Scientist: An isoleucine in one of the target's loops stands out, with side chains from both binder helices and their connecting loop gathered around it. The target is a nuclear transport factor 2 family protein from Sphingobacteriaceae, and its partner is a 76-residue minibinder.

The target sequence is: MDAAVTTYIDALNYGKIKGLSAVLDQDLKFTVSQGQTILNYNKTQMIESLKAQENIVQNCKTDYTMIESNPGQAIAKVTMKYDGFSKVNFVTLSNTSKGWKITNISSSYN

The starting binder is: SALAFYAEYFSILKYMVKQFLNNIEIREDNIDNVIKLEKEFVEALKEIKEYSDKKEEIQKLIDKLKKKIEELKKKQ

In silico complex, binder last:
């Protein structure tokens, strides 16, 4: 499950998109929240958006912690620190018949 | 544009442009991708229906990214 989280982080920070689809569940829900606004996207829309950033490297400090973990489910908090703001992602993972997959990502800017 | 679904909300697009403008590592092996990203931001801004000083603010940030790209091309 750490491998799935780092694959997501590498997609965002280094534009390494090609391995991303394999760690995302087919029914992924990707949510961006900002103030009172909520935007929801599916797996295809998320991947398409990130392809615009392919091979683009960002110099930001990134860390994550597992805030919940059990044999079938986990939640990681991923924080990316930029100049003057942060991006916080809550990444939900499930242990499926095909291995650990990301099933939900909730992202916001602070 | 691939960023069109972010274009519905000025604050989200503004953060995305700032994210790249101030933190991006532009290299010879990715400069074409950065140019493509700048064009995607321009297209996303055109799709925003809201008219305000906020749209002009985002355009100024995109213009700074374009200038950064042009400066690096001169060093090539």

Colleague: That is target Ile56, which meets binder Phe20, Ile24, Asn33 and Leu37. The binder's loop makes backbone hydrogen bonds nearby, while its first helix lies across the target's strands. Every structure and binding effect we discuss is computed, not measured. Each variant is compared with its parent, the best design so far.

Scientist: Does changing binder asparagine 23 to glutamate and asparagine 33 to glutamine favour binding or disfavour it?

Colleague: It strongly disfavours predicted binding. In the parent, loop residue Asn23 pairs backbones with target Asn59 and rests on target Tyr82, while Asn33, in the second helix, hydrogen-bonds to target Glu54's backbone. The variant has no reliable placement. Longer side chains or the added charge may spoil the fit, but neither replacement can be singled out.

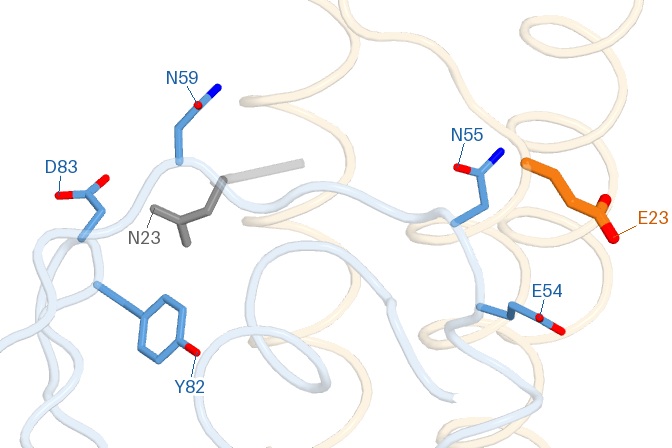
Asparagine 23 to glutamate is overlaid on the parent's pose near target Asn59 and Tyr82, with the old side chain gray, the new one orange and target residues blue. These views use one predicted model apiece and draw its polar contacts as dashes; only those that persist from model to model count as bonds in the text.

Scientist: Suppose I claim that alanine 2 to lysine with leucine 3 to phenylalanine makes a better binder. Do you agree?

Colleague: I disagree; it is predicted to bind worse. At the start of the first helix, binder Ala2 grazes target Glu48, Ser49 and Ala52, and binder Leu3 leans on that same alanine. Larger residues may crowd this spot, though the variant's position is uncertain.

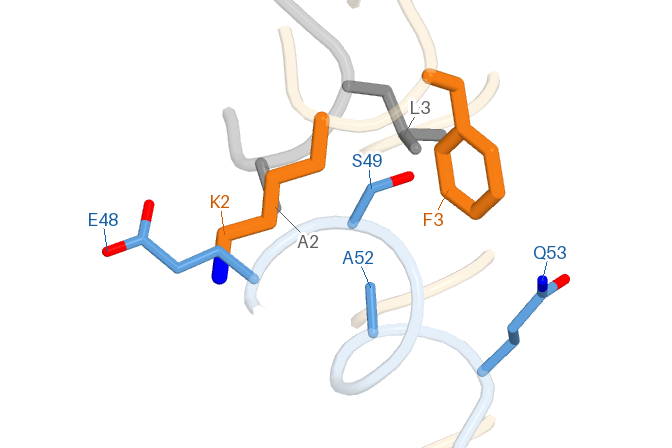
Alanine 2 to lysine and leucine 3 to phenylalanine appear beside target Glu48, Ser49 and Ala52.

Scientist: Do tyrosine 9 to phenylalanine and phenylalanine 20 to valine render the binder less effective?

Colleague: Yes, far less effective in the prediction. The parent's Tyr9 lies against target Thr37 and Leu39, and its Phe20 against target Gln53, Ile56 and Gln58. No dependable arrangement emerges for the variant. Valine may be too short to fill the ring's place, although the lost hydroxyl at position 9 could also matter.

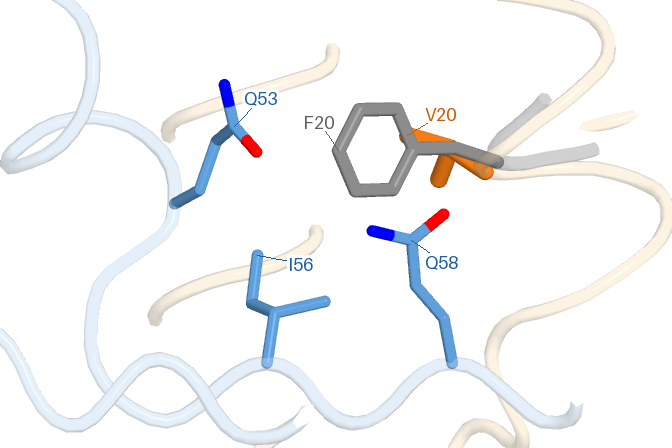
Phenylalanine 20 to valine is overlaid on the parent's pose beside target Gln53, Ile56 and Gln58.

Scientist: How do you rate binder asparagine 33 to phenylalanine: better, worse or equivalent?

Colleague: A much worse binder, as modelled, with no clear docking position. Asparagine both touches target Ile56 and hydrogen-bonds to target Glu54's backbone. A phenyl ring cannot make that bond and is probably too bulky here.

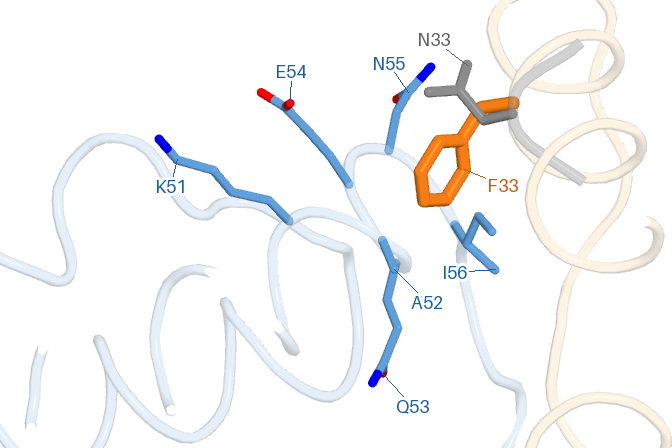
Asparagine 33 to phenylalanine is overlaid on the parent's pose near target Glu54 and Ile56.

Scientist: With serine 11 to alanine, does the binder retain less affinity than its parent?

Colleague: Yes, its predicted affinity is far lower. Binder Ser11, in the first helix, only brushes target Gln34, yet without its hydroxyl the binder cannot be placed reliably. The contacts don't explain so large a loss.

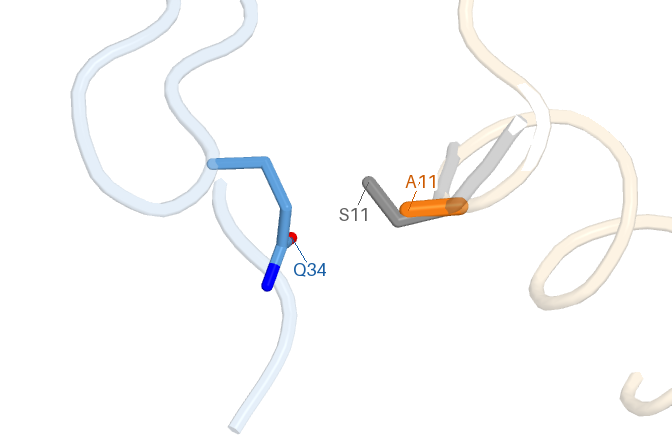
Serine 11 to alanine is overlaid on the parent's pose beside target Gln34.

Scientist: Is binding favoured or disfavoured by binder tyrosine 9 to asparagine?

Colleague: Favoured, by the prediction, and this variant becomes the parent. Where tyrosine rests on target Thr37 and Leu39, asparagine keeps the threonine contact and adds a hydrogen bond to it. Binder Glu8 now meets target Leu39. A compact amide plausibly suits the threonine's hydroxyl better than a large ring does.

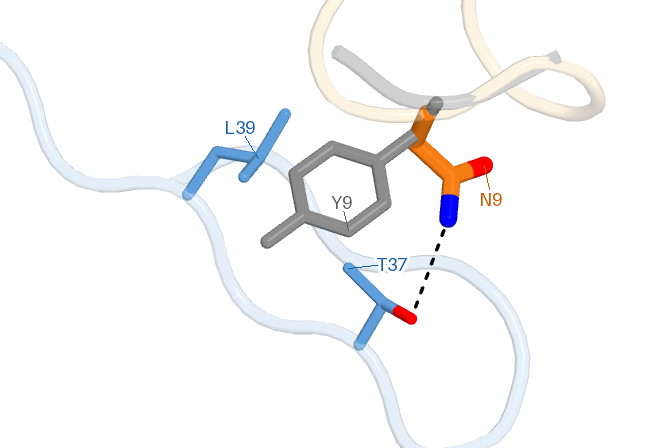
Tyrosine 9 to asparagine appears with target Thr37 and Leu39.

Scientist: Say I claim that phenylalanine 5 to asparagine improves on this new parent. Agree or disagree?

Colleague: Agree; it is expected to bind far better, and it is carried forward. Binder Phe5 lies against target Tyr41, Gln45 and Ser49. Asparagine keeps the packing and backbone hydrogen bond with Tyr41 and adds a bond to Gln45's backbone, which may be why a small polar residue suits.

The neighbours adjust too. Binder Ala2, Tyr6 and Asn9 gain contacts with target Glu48, Tyr41 and Leu39, respectively. Binder Leu3 leaves target Ala52, binder Glu8 leaves target Leu39, and the hydrogen bond to target Thr37 goes, so the gain may reflect a resettling of the helix.

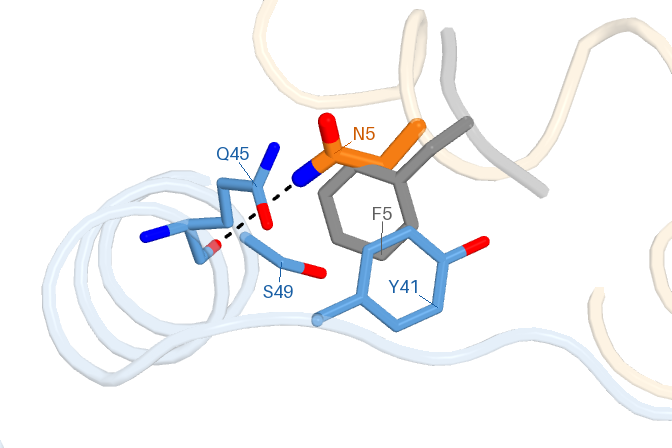
Phenylalanine 5 to asparagine appears with target Tyr41, Gln45 and Ser49.

Scientist: Does isoleucine 12 to tyrosine make the binder less effective?

Colleague: Yes, computed binding falls sharply. Midway along the first helix, the parent's Ile12 sits against target Val32, Ser33, Thr37 and Leu39. The variant finds no convincing pose, perhaps because the long ring fits poorly with the helix seated this way.

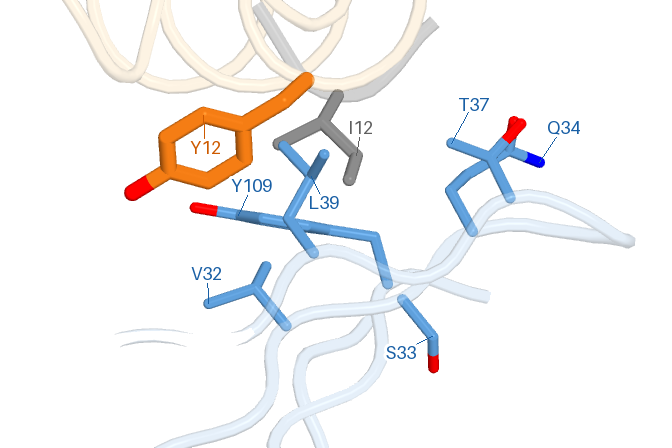
Isoleucine 12 to tyrosine is overlaid on the parent's pose near target Val32, Ser33, Thr37 and Leu39.

Scientist: Evaluate tyrosine 15 to leucine with asparagine 33 to isoleucine: a better, worse or equivalent binder?

Colleague: Far worse, the prediction says. Binder Tyr15 touches target Gln34, Phe85 and Tyr109. Leucine gives up a ring beside those aromatic residues, and isoleucine's side chain cannot bond to target Glu54's backbone. Either loss could matter, and the new contacts are unresolved.

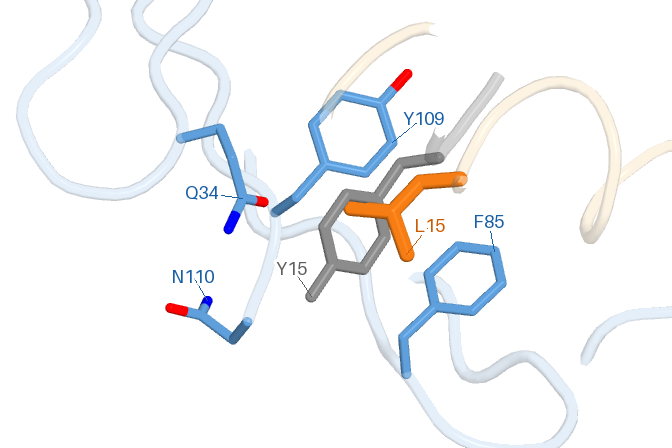
Tyrosine 15 to leucine appears with target Gln34, Phe85 and Tyr109.

Scientist: Does the binder keep less affinity with isoleucine 12 to methionine and asparagine 23 to glutamine?

Colleague: Yes, much less is predicted. In this parent, Asn23 also hydrogen-bonds to target Asp83's backbone. Glutamine may overshoot that site, while flexible methionine may sit less snugly than isoleucine against target Val32 and Leu39. There is no trustworthy pose to check either idea against.

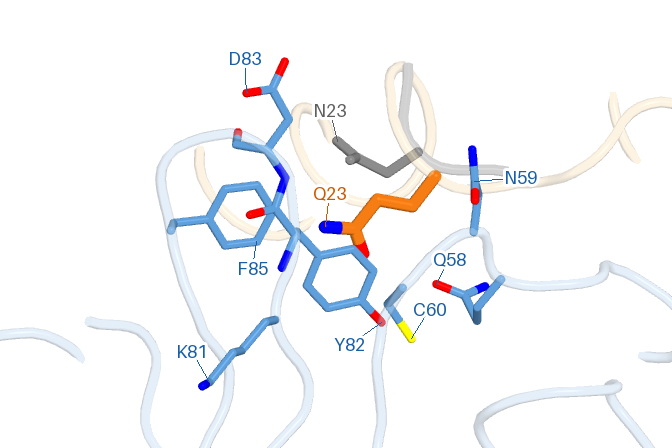
Asparagine 23 to glutamine is overlaid on the parent's pose near target Asn59, Tyr82 and Asp83.

Scientist: Does aspartate 29 to serine, in the binder's loop, favour binding or disfavour it?

Colleague: Neither, it seems; predicted binding is about equal, and the parent stays. Serine loses the aspartate's backbone hydrogen bond to target Asn55 and has no lasting target contact, while binder Ala2 leaves target Glu48. Those contacts apparently contribute little.

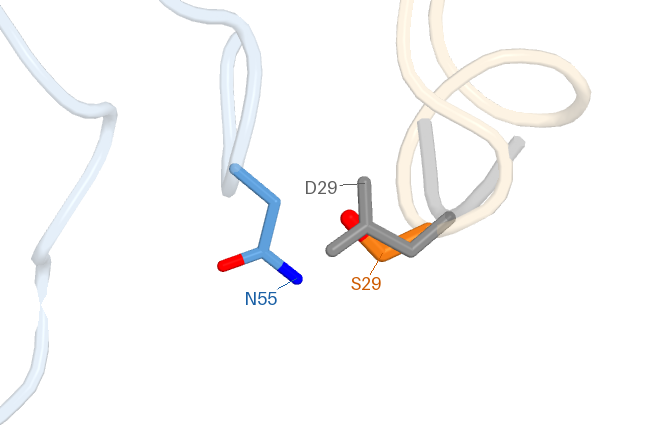
Aspartate 29 to serine appears beside target Asn55.

Scientist: Take the claim that serine 11 to isoleucine with isoleucine 12 to tyrosine gives a better binder. Do you agree?

Colleague: I agree; modelled binding improves, and the pair joins the parent. Binder Ser11 only skims target Gln34 and Thr37, whereas Ile11 settles against that glutamine. Binder Tyr12 keeps target Val32 but trades target Ser33, Thr37 and Leu39 for Gln34, Ser107, Ser108 and Tyr109, hydrogen-bonding to Ser107. Binder Tyr15 loses target Gln34, and binder Asn23 loses its bond to target Asp83.

The same tyrosine alone does badly in the same parent, so Ile11 makes the difference, perhaps by steadying the helix so the ring can reach another strand. Whether Ile11 helps without the tyrosine is unknown.

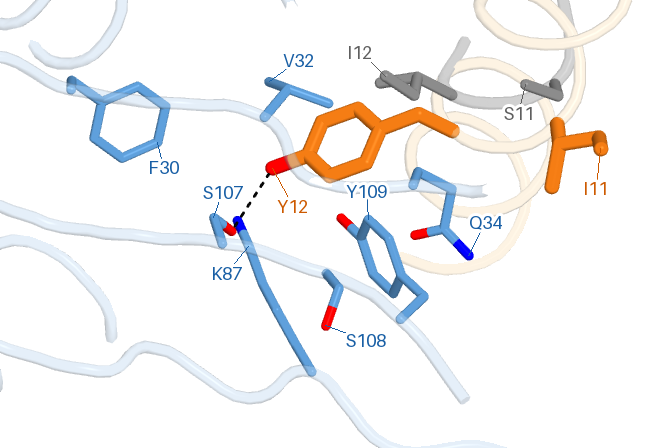
Serine 11 to isoleucine and isoleucine 12 to tyrosine appear with target Val32, Gln34, Ser107 and Tyr109.

Scientist: Does alanine 4 to histidine leave the binder less effective?

Colleague: Yes, far less effective, as computed. Neither residue makes a persistent target contact, but binder Asn9, Met16 and Gln19 lose their packing against target Leu39, Tyr109 and Gln58, respectively. The effect looks indirect; alanine favours helices, and replacing it may disturb this one.

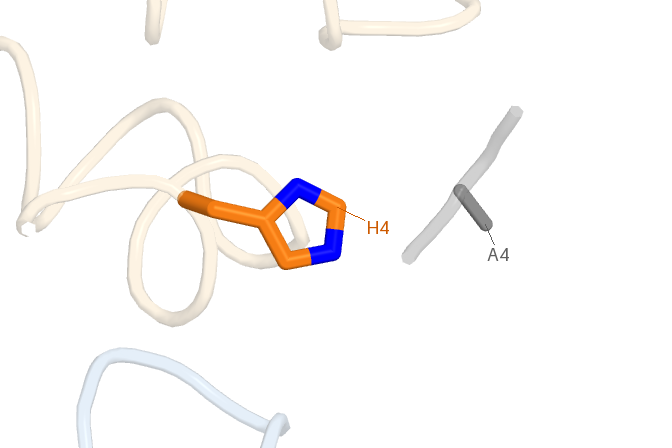
Alanine 4 to histidine is shown with the parent overlaid on the new pose and no target residue close enough to draw.

Scientist: What is your verdict on binder alanine 4 to leucine with asparagine 9 to alanine: better, worse or equivalent?

Colleague: Much worse in predicted binding, with no settled placement. Trimming binder Asn9 probably sacrifices packing against target Thr37 and Leu39. But position 4 is sensitive even without a steady contact, so the leucine could also be responsible.

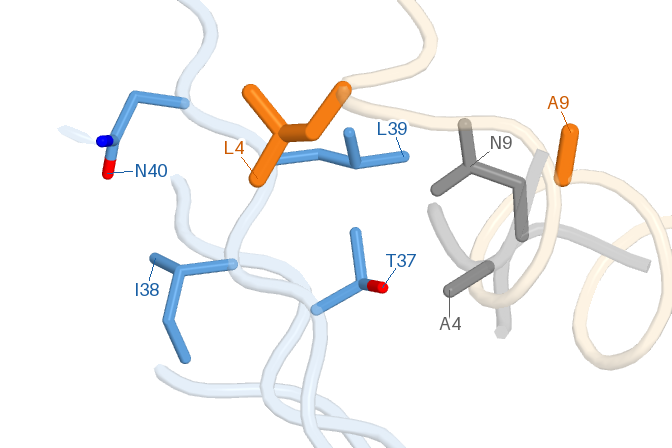
Alanine 4 to leucine and asparagine 9 to alanine are overlaid on the parent's pose with target Thr37 and Leu39.

Scientist: Is less affinity retained after binder glutamine 19 to serine and phenylalanine 20 to methionine?

Colleague: Yes, expected affinity drops steeply. The parent's Gln19 hydrogen-bonds to target Gln58, Tyr82 and Tyr109 and touches target Phe85. Serine is probably too short to span that network, and methionine lacks the flat face that Phe20 offers target Ile56. The variant's own contacts remain uncertain.

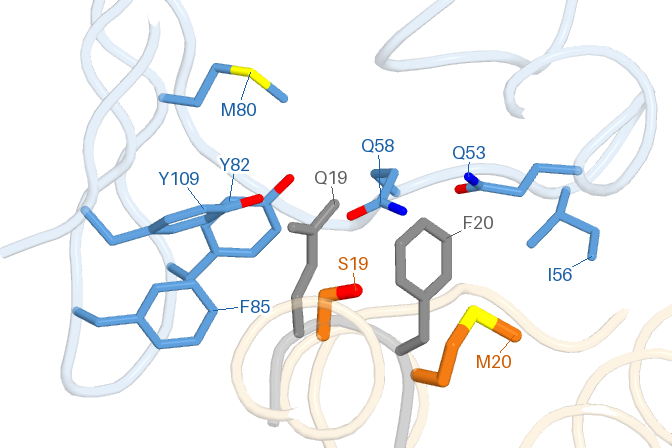
Glutamine 19 to serine and phenylalanine 20 to methionine appear with target Ile56, Gln58, Tyr82 and Tyr109.

Scientist: Do binder asparagine 5 to threonine and glutamine 19 to tyrosine favour binding or work against it?

Colleague: They work heavily against it in the prediction, and no credible pose results. In this parent, Asn5 no longer holds a steady target contact, so suspicion leans toward position 19, without proof. Tyrosine has a hydroxyl, but its rigid ring is unlikely to reproduce the amide's hydrogen bonds.

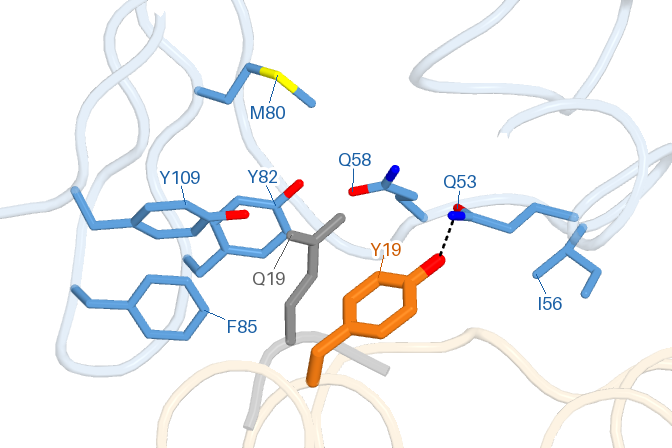
Glutamine 19 to tyrosine appears with target Gln58, Tyr82, Phe85 and Tyr109.

Scientist: If I claim that asparagine 5 to proline gives a better binder, do you agree?

Colleague: I disagree; it is modelled as about equal, so the parent stays. Proline regains packing and a backbone hydrogen bond with target Tyr41, to no evident benefit. It is probably tolerated because it sits near the helix's start, where proline is less disruptive.

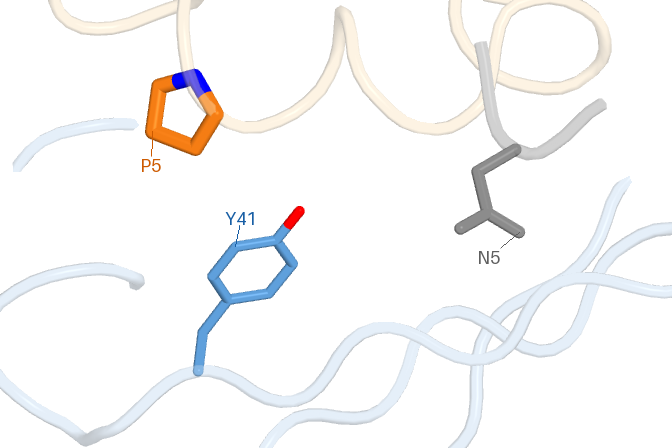
Asparagine 5 to proline appears beside target Tyr41, with the parent overlaid on the new pose.

Scientist: Do glutamine 19 to phenylalanine and asparagine 23 to glutamine render the binder less effective?

Colleague: Yes, predicted binding is far weaker, and the complex is poorly defined. Phenylalanine cannot supply the side-chain hydrogen bonds to target Gln58, Tyr82 and Tyr109, and a longer residue at 23 may upset the backbone pairing with target Asn59. Their effects can't be separated.

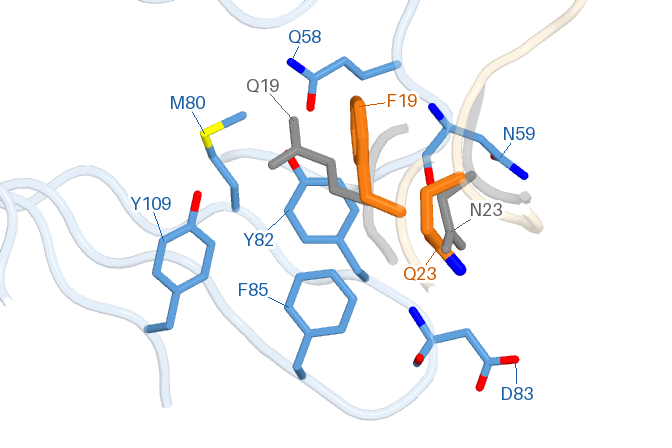
Glutamine 19 to phenylalanine and asparagine 23 to glutamine appear with target Gln58, Asn59, Tyr82 and Tyr109.

Scientist: Which design comes out best overall?

Colleague: The one combining phenylalanine 5 to asparagine, tyrosine 9 to asparagine, serine 11 to isoleucine and isoleucine 12 to tyrosine. It is predicted to bind far better than the start, with a confidently modelled interface.

Its sequence is: SALANYAENFIYLKYMVKQFLNNIEIREDNIDNVIKLEKEFVEALKEIKEYSDKKEEIQKLIDKLKKKIEELKKKQ

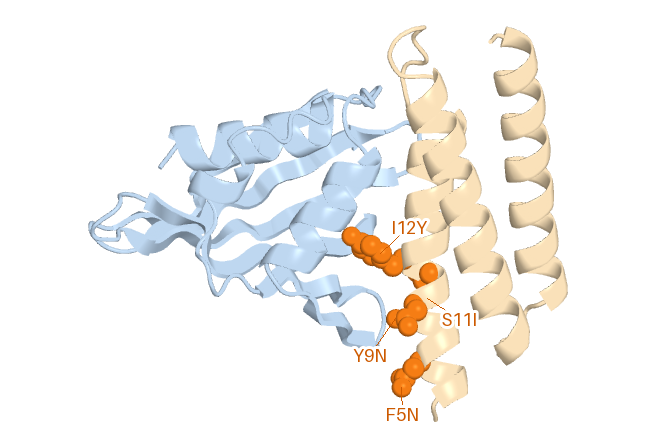
The whole final complex shows the target in pale blue and the binder in pale orange, with side chains that differ from the start as orange spheres.

Scientist: So what does this target want from a binder?

Colleague: The predictions favour a hydrophobic cluster around target Ile56, supplied by binder Phe20, Ile24, Val34 and Leu37. Alongside it, binder Asn23 and Glu25 pair backbones with target Asn59 and Val57, and binder Asn30 and Asn33 offer short amides to the target loop's backbone.

On the binder's first helix, they favour glutamine at 19 to link target Gln58, Tyr82 and Tyr109, and a ring at 15 beside target Phe85, though that evidence comes from paired replacements. Tyrosine at 12 reaches target Ser107 and helps when accompanied by isoleucine at 11. At 5 and 9, asparagine does better than the original aromatics, and proline at 5 and serine at 29 are tolerated.

The predictions argue against adding bulk at binder positions 2 to 4, putting alanine at 11 or a hydrophobic residue at 33, introducing Tyr12 alone, and disturbing the group of Gln19, Phe20 and Asn23.